# Side-chain preferences at an antibody interface with IraM

The surface of the *Siccibacter* anti-adapter protein IraM covered by this antibody Fv consists largely of β-strands and their connecting loops. The strands present aromatic and aliphatic side chains, accompanied by a lysine-bearing loop, a loop rich in small residues, and an acidic stretch. All structures and binding effects described here are model predictions, and experiments might show something different.

Target sequence: MHWDITEMLASPTTGTAFALAVSPKGFKVILWYKGSYFLRPDNNIFTSSIGLLVNNQPRDIDVIHLFPYSAAFWQTTKAGAQCPGNEQPHLEQCSRSSACQFDLCPYGIEK

Starting design: VH: QVQLVQSGAEVKKPGASVKVSCKAFGYTFTNHYIHWVRQAPGQGLEWVGWIKPKTGATNYAQKFQGRVTMTRDTSISTAYMELSRLRSDDTAVYYCARGPDLSFDLDIWGQGTMVTVSS VL: DIQMTQSPSSVSASVGDRVTIACRASESVLDLVNWYQQRPGKAPQLLIYAADDLQSGVPSRFSGSGSGTDFTLTINSLQPEDFATYYCQQYLGLKITFGGGTKLEIK

Numbering is sequential along each chain and follows no antibody scheme. Binder residues are marked VH or VL, and residues without a chain label belong to IraM. Each variant is made from, and compared with, the best design so far, called the template.

## VL Leu30Arg/Ala50Arg

In the starting design, VL Leu30 of CDR-L1 rests against target Phe27, while the backbone of VL Ala50 in CDR-L2 hydrogen-bonds to Lys25. With arginine at both positions, the variant ranks far worse. Its placement on the target is too uncertain for contacts to be assigned. Two bulky cations near Lys25 plausibly bring repulsion and crowding, although their effects cannot be separated.

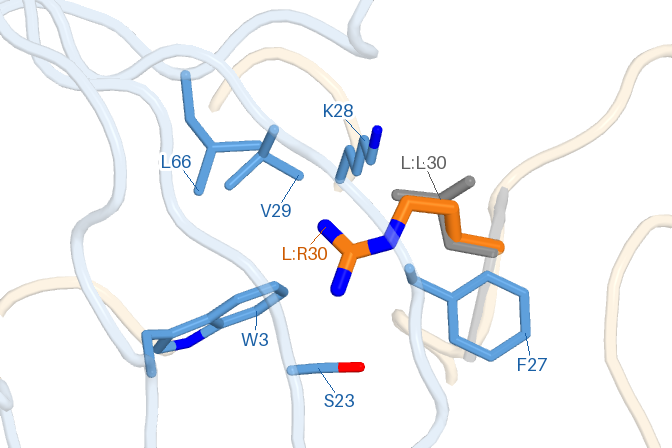
VL Leu30Arg is overlaid on the starting pose, with the old side chain in gray, the new one in orange, and target residues including Trp3, Phe27 and Val29 in blue. Throughout, dashed lines are the polar contacts of just the one model drawn; the text counts only contacts that most of the models share.

## VH Ser103Ile

VH Ser103 in CDR-H3 only grazes target Met1 and Thr47. Replacing it with isoleucine leaves the ranking essentially unchanged, and the template is retained. The isoleucine packs against both residues, so closer contact does not by itself raise predicted affinity.

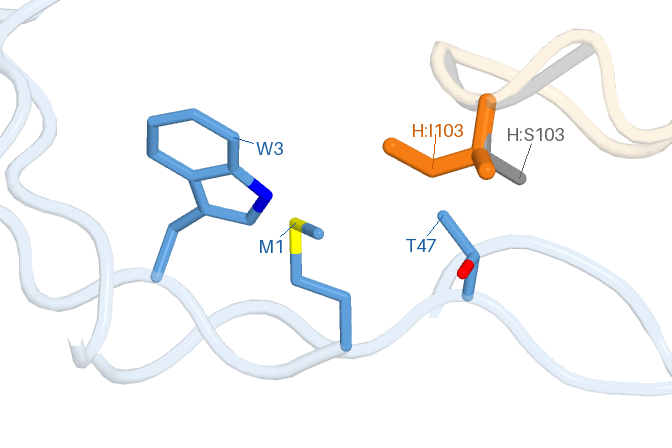
VH Ser103Ile is shown with target Met1, Trp3 and Thr47.

## VH Asn31Phe and VL Leu94Met

VH Asn31 in CDR-H1 lies against target Ile50 and hydrogen-bonds to its backbone, while VL Leu94 in CDR-L3 covers His65 and Leu66. The variant with phenylalanine and methionine, respectively, is about level with the template and is not kept. The ring preserves the Ile50 packing and the methionine also reaches Val63, but hydrogen bonds to the Ile50 and Val63 backbones disappear. The nonpolar gains may simply offset the polar losses.

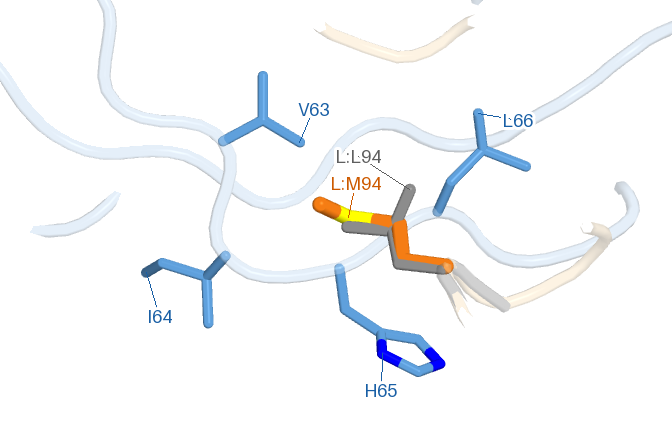
VL Leu94Met appears beside the target strand from Val63 to Leu66.

## VL Asp31Glu/Tyr91Trp

VL Asp31 in CDR-L1 forms a salt bridge with target Lys25 and leans on Phe27, whereas VL Tyr91 in CDR-L3 makes only marginal contact with Met1. The glutamate and tryptophan pair is strongly favored by the calculation and becomes the template.

VL Glu31 packs against Met1 and Lys25 and hydrogen-bonds to Ser23 and the Lys25 backbone, while VL Trp91 just brushes Met1 and Leu66. Elsewhere, VH Leu102 gains contact with target Leu31, VH Ser103 with Thr47, and VL Leu32 with Met1, although VH Asn31 and VL Ala50 lose their hydrogen bonds. The Fv may be settling more closely onto the strands, but neither substitution can be credited alone.

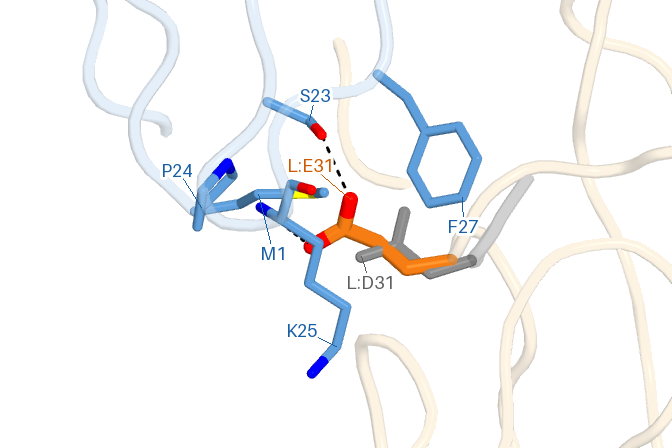
VL Asp31Glu is drawn with target Met1, Ser23, Lys25 and Phe27.

## VL Leu32Trp/Gly93Glu

Tryptophan replaces VL Leu32, which sits on target Met1 and Trp3, and glutamate replaces VL Gly93, which skims His65 and Leu66. By the score, the result is far inferior. The indole contacts Trp3, Val29 and Leu66, and the glutamate meets Pro68, but VL positions 31 and 32 both lose their packing on Met1. Either an oversized ring or the loss of glycine's flexibility in CDR-L3 could be responsible.

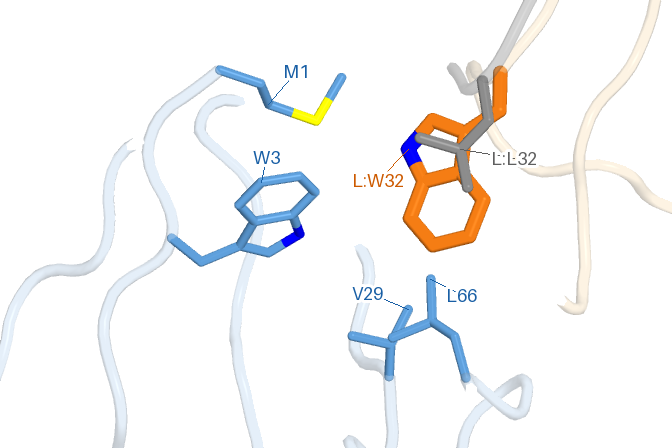
VL Leu32Trp is shown among target Met1, Trp3, Val29 and Leu66.

## VH Ser103Ile and VL Asp52Glu

VH Ser103, now packed against target Thr47, becomes isoleucine, and VL Asp52, the CDR-L2 salt-bridge partner of Lys25, becomes glutamate. The predicted effect is strongly negative. Both local interactions survive, but VH Lys52 loses its hydrogen bond to the Val63 backbone and VH Leu102 parts from target Leu31. Because the isoleucine is neutral in the starting design, suspicion falls on the longer acid, which may displace the Fv to maintain its salt bridge. The templates differ, however, so this inference is tentative.

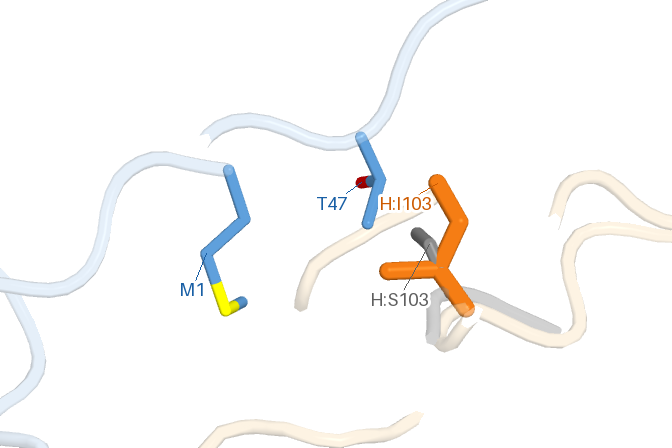
VH Ser103Ile appears next to target Met1 and Thr47.

## VL Leu32Phe

Here the only substitution is phenylalanine for VL Leu32, the CDR-L1 contact with target Met1 and Trp3. The calculation strongly disfavors it. The ring keeps both partners and adds Val29 and Leu66, while neighboring VL Glu31 loses Met1. That loss also accompanies tryptophan, suggesting that an aromatic residue here disturbs the fit of the loop even as it touches more of the target.

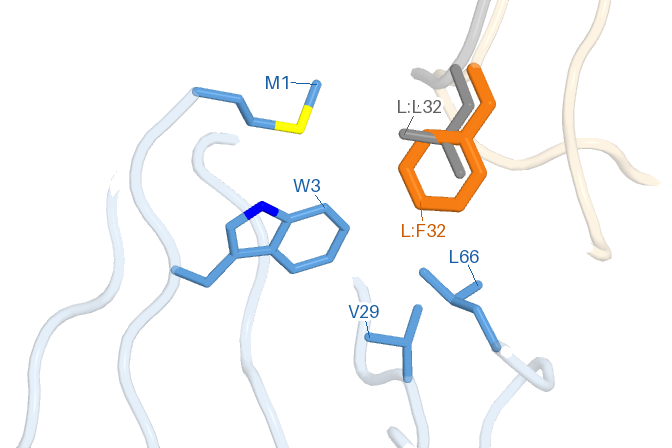
VL Leu32Phe is drawn with target Met1, Trp3, Val29 and Leu66.

## VH Asp101Pro

VH Asp101 in CDR-H3 has only glancing contacts with target Thr47, Leu52 and Ile61. Proline ranks better and is carried forward. It packs against Gly51 and Leu52, and the flanking VH Pro100 and VH Leu102 gain Thr47 and Ile45, respectively. Removing an unpaired carboxylate from a largely nonpolar patch probably lowers the cost of desolvation, and proline may also steady the loop.

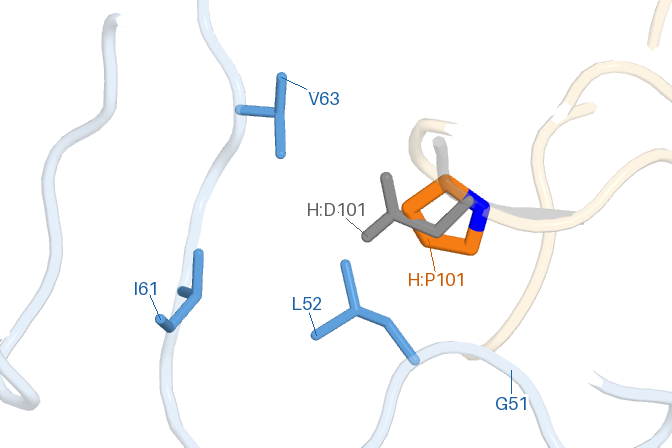
VH Asp101Pro is shown with target Gly51, Leu52, Ile61 and Val63.

## VL Leu30Ile/Leu92Val

VL Leu30 lies on target Phe27, and VL Leu92 of CDR-L3 on Pro68. Exchanging them for isoleucine and valine gives a variant that ranks much worse. Both contacts persist and the isoleucine adds Pro68, yet VH His32 loses its hydrogen bond to the Ser49 backbone and VH Pro101 loses Leu52. The local contacts do not explain the penalty, although β-branching might alter the loops enough to shift the whole Fv.

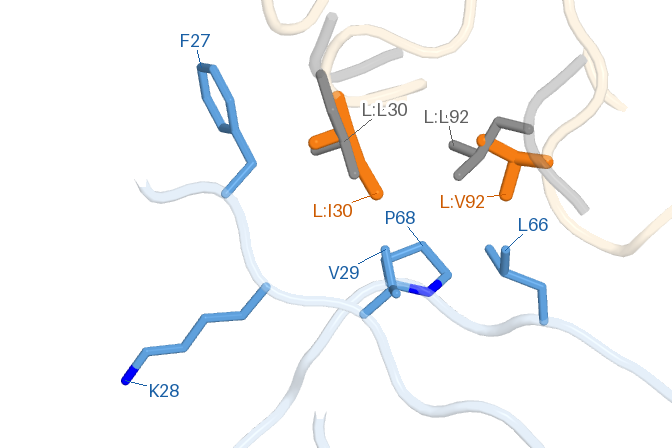
VL Leu30Ile/Leu92Val appears with target Phe27, Val29, Leu66 and Pro68.

## VH Lys52Leu

VH Lys52 in CDR-H2 forms a salt bridge with target Asp62 and a hydrogen bond to the Val63 backbone. Leucine in its place has a large negative predicted effect. It can make neither interaction and scarcely reaches Asp62. VH Lys54 takes over the salt bridge without rescuing the variant, which suggests that the placement of the ammonium group matters as well as its charge.

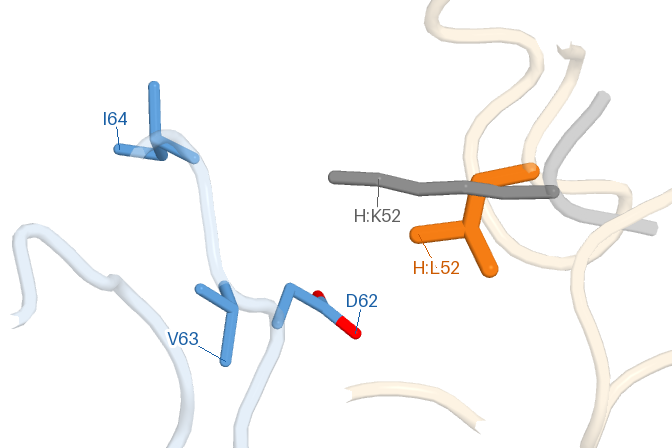
VH Lys52Leu is drawn beside target Asp62, Val63 and Ile64.

## VH Pro101Leu and VL Glu31Asp

Leucine replaces VH Pro101, which contacts target Gly51 and Leu52, while VL Glu31, engaged with Met1, Ser23 and Lys25, reverts to aspartate. The calculation shows no clear preference, so the template stands. The leucine touches its site only lightly, and the aspartate recovers the Lys25 salt bridge and Phe27 packing. Unless opposing effects cancel, neither proline nor glutamate is indispensable, which hints that VL Trp91 contributes to the earlier gain.

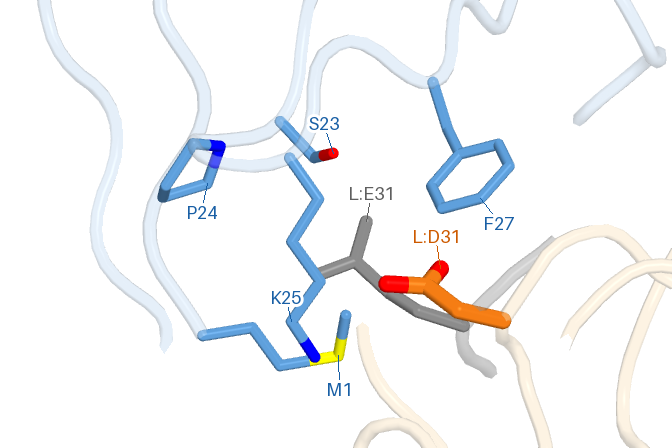
VL Glu31Asp is shown with target Met1, Ser23, Lys25 and Phe27.

## VH Arg98Thr and VL Glu31Asp

The same reversion beside target Lys25 is now paired with threonine in place of VH Arg98, a CDR-H3 residue in faint contact with Ser49. This combination is inferior by the score. The aspartate behaves as before, the threonine has no stable target contact, and packing on Ile45, Thr47 and Ile50 is reduced. Since the reversion is tolerated in the preceding variant, the arginine may help to support the VH loops.

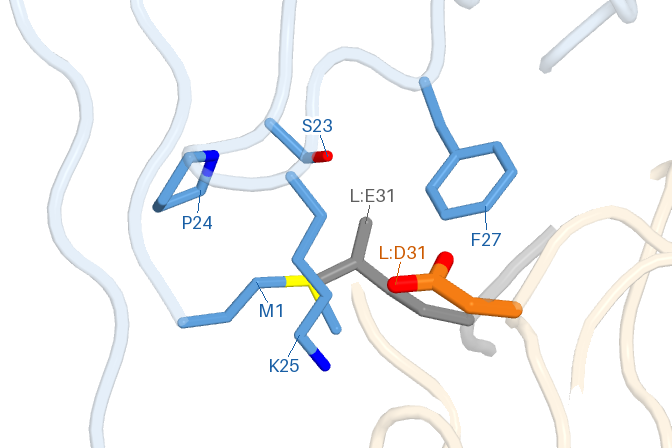
VL Glu31Asp appears with target Met1, Phe27 and the segment from Ser23 to Lys25.

## VH His32Leu/Asp105Glu

VH His32 in CDR-H1 packs against target Ser49 and Ile50 and hydrogen-bonds to the Ser49 backbone, whereas VH Asp105 in CDR-H3 makes no persistent target contact. With leucine and glutamate, the variant is superior by the score and becomes the template.

The leucine keeps only the Ser49 packing, and the glutamate lightly touches Thr47 and Ser48. Nearby, VH Pro100 gains Ser48, while VH Ser103 meets Met1 and trades its packing on Thr47 for a hydrogen bond. The benefit may therefore come indirectly from a better seated CDR-H3, with the share of each substitution unresolved.

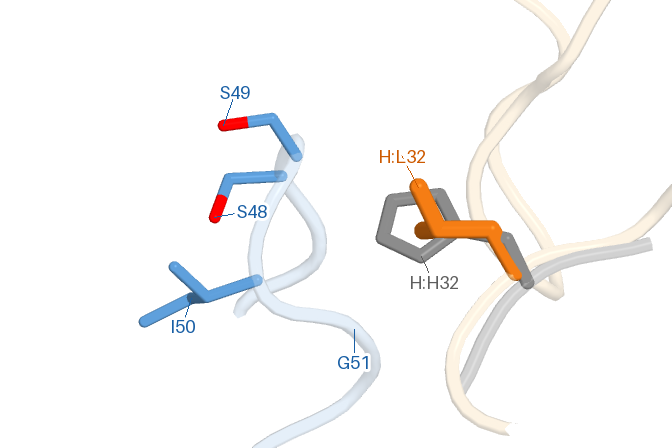
VH His32Leu is drawn against the target loop from Ser48 to Gly51.

## VH Leu102Ile

VH Leu102 occupies a hydrophobic patch formed by target Leu31, Ile45 and Val63. Its isomer isoleucine ranks about equally and is not adopted. The new side chain keeps target Leu31 and Val63 and exchanges Ile45 for Trp3 and Thr47, while VH Lys52 moves its hydrogen bond to the Ile61 backbone and adds a salt bridge with Asp60. The patch apparently accepts either aliphatic shape.

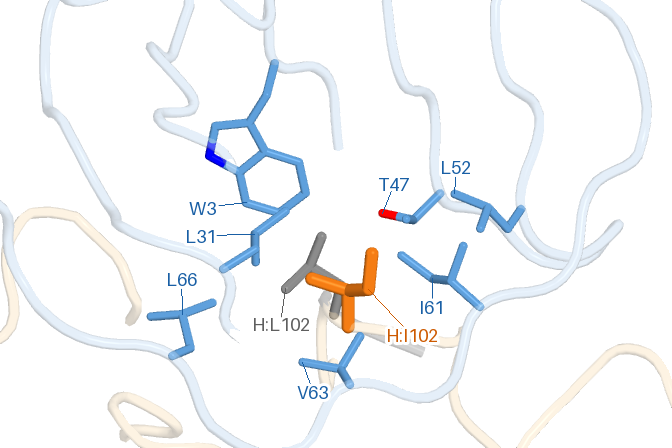
VH Leu102Ile is shown among target Trp3, Leu31, Thr47 and Val63.

## VH Leu32Ser and VL Leu30Tyr

VH Leu32, resting on target Ser49, shrinks to serine, and VL Leu30, resting on Phe27, grows to tyrosine. The pair is heavily disfavored by the calculation. The serine hardly reaches Ser49, and the tyrosine spreads over Phe27, Val29 and Pro68 as VL Trp91 shifts from Leu66 to Met1. Lost packing in VH and crowding in VL are both plausible causes.

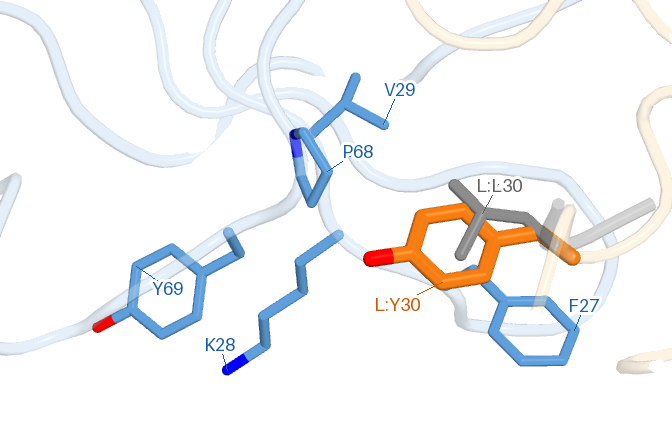
VL Leu30Tyr appears with target Phe27, Val29 and Pro68.

## VH Pro101Thr and VL Gly93Lys

Threonine replaces VH Pro101, which lies on target Gly51, and lysine replaces VL Gly93 at the edge of His65 and Leu66. The variant ranks worse. The threonine contacts Val63 instead of Gly51, the lysine reaches Pro68, and VH Pro100 loses Ser48. Proline and glycine both have unusual backbone preferences, so a change in the shape of either loop could account for the decline.

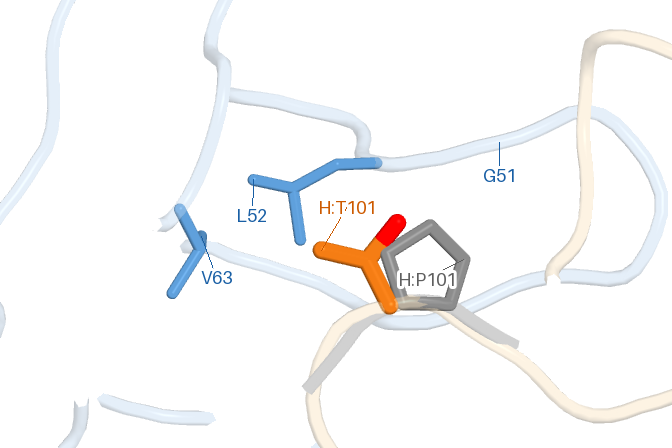
VH Pro101Thr is drawn with target Gly51, Leu52 and Val63.

## VL Gly93Ala/Leu94Phe

VL Gly93 and VL Leu94 both face target His65 and Leu66, the former loosely and the latter closely. For alanine and phenylalanine together, the predicted effect is negative. The alanine adds no contact, the ring extends along Val63 to Leu66, and VL Glu31 loses its hydrogen bond to the Lys25 backbone. Every variant lacking this glycine ranks lower, consistent with a conformational role, but each also carries a second substitution.

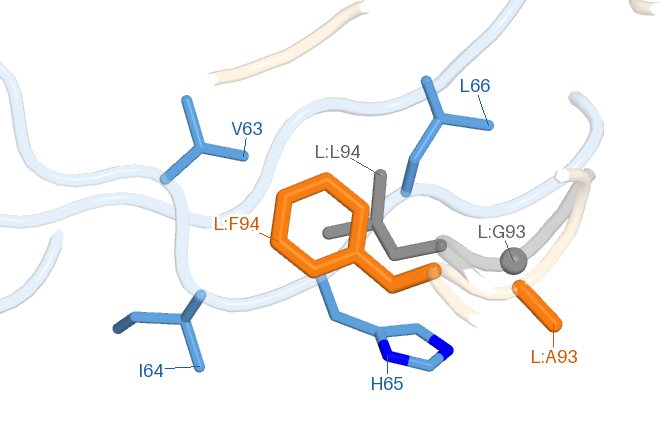
VL Gly93Ala/Leu94Phe is shown along target Val63, Ile64, His65 and Leu66.

## The design with VH His32Leu/Asp101Pro/Asp105Glu and VL Asp31Glu/Tyr91Trp

The best design overall combines these five substitutions. It ranks far better than the starting design, and its interface is predicted with confidence.

Final design: VH: QVQLVQSGAEVKKPGASVKVSCKAFGYTFTNLYIHWVRQAPGQGLEWVGWIKPKTGATNYAQKFQGRVTMTRDTSISTAYMELSRLRSDDTAVYYCARGPPLSFELDIWGQGTMVTVSS VL: DIQMTQSPSSVSASVGDRVTIACRASESVLELVNWYQQRPGKAPQLLIYAADDLQSGVPSRFSGSGSGTDFTLTINSLQPEDFATYYCQQWLGLKITFGGGTKLEIK

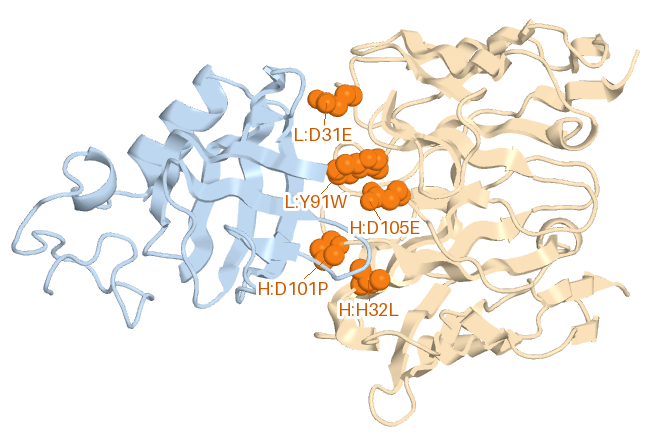
The final complex is shown with IraM in pale blue, the Fv in pale orange, and side chains that differ from the start as orange spheres.

## What the predictions favor on this surface

The predictions favor medium-sized aliphatic side chains over the target's strands: VL Leu30 on Phe27, VL Leu32 on Met1 and Trp3, VL Leu92 on Pro68, VL Leu94 on His65 and Leu66, and leucine or isoleucine at VH 102 against target Leu31 and Val63. VL Trp91, which ends up packed on Leu66, is an aromatic exception. Along Thr47 to Gly51, the preferred arrangement includes VH Leu32, VH Pro100 and a nonpolar residue such as proline at VH 101, with hydrogen bonds from VH Asn31 and VH Ser103.

The favored charged anchors are VH Lys52, facing Asp62 and the Val63 backbone, and two acids facing Lys25: VL Asp52 and glutamate, or possibly aspartate, at VL 31.

The clearest things to avoid are an aromatic ring at VL 32, loss of VH Lys52, and aspartate at VH 101. Paired substitutions argue less directly against placing arginines near Lys25, lengthening VL Asp52, or replacing VL Leu30, VL Gly93 or VH Arg98. Larger side chains often touch more of IraM without improving predicted binding, so a substitution is best judged by its effect on the whole interface.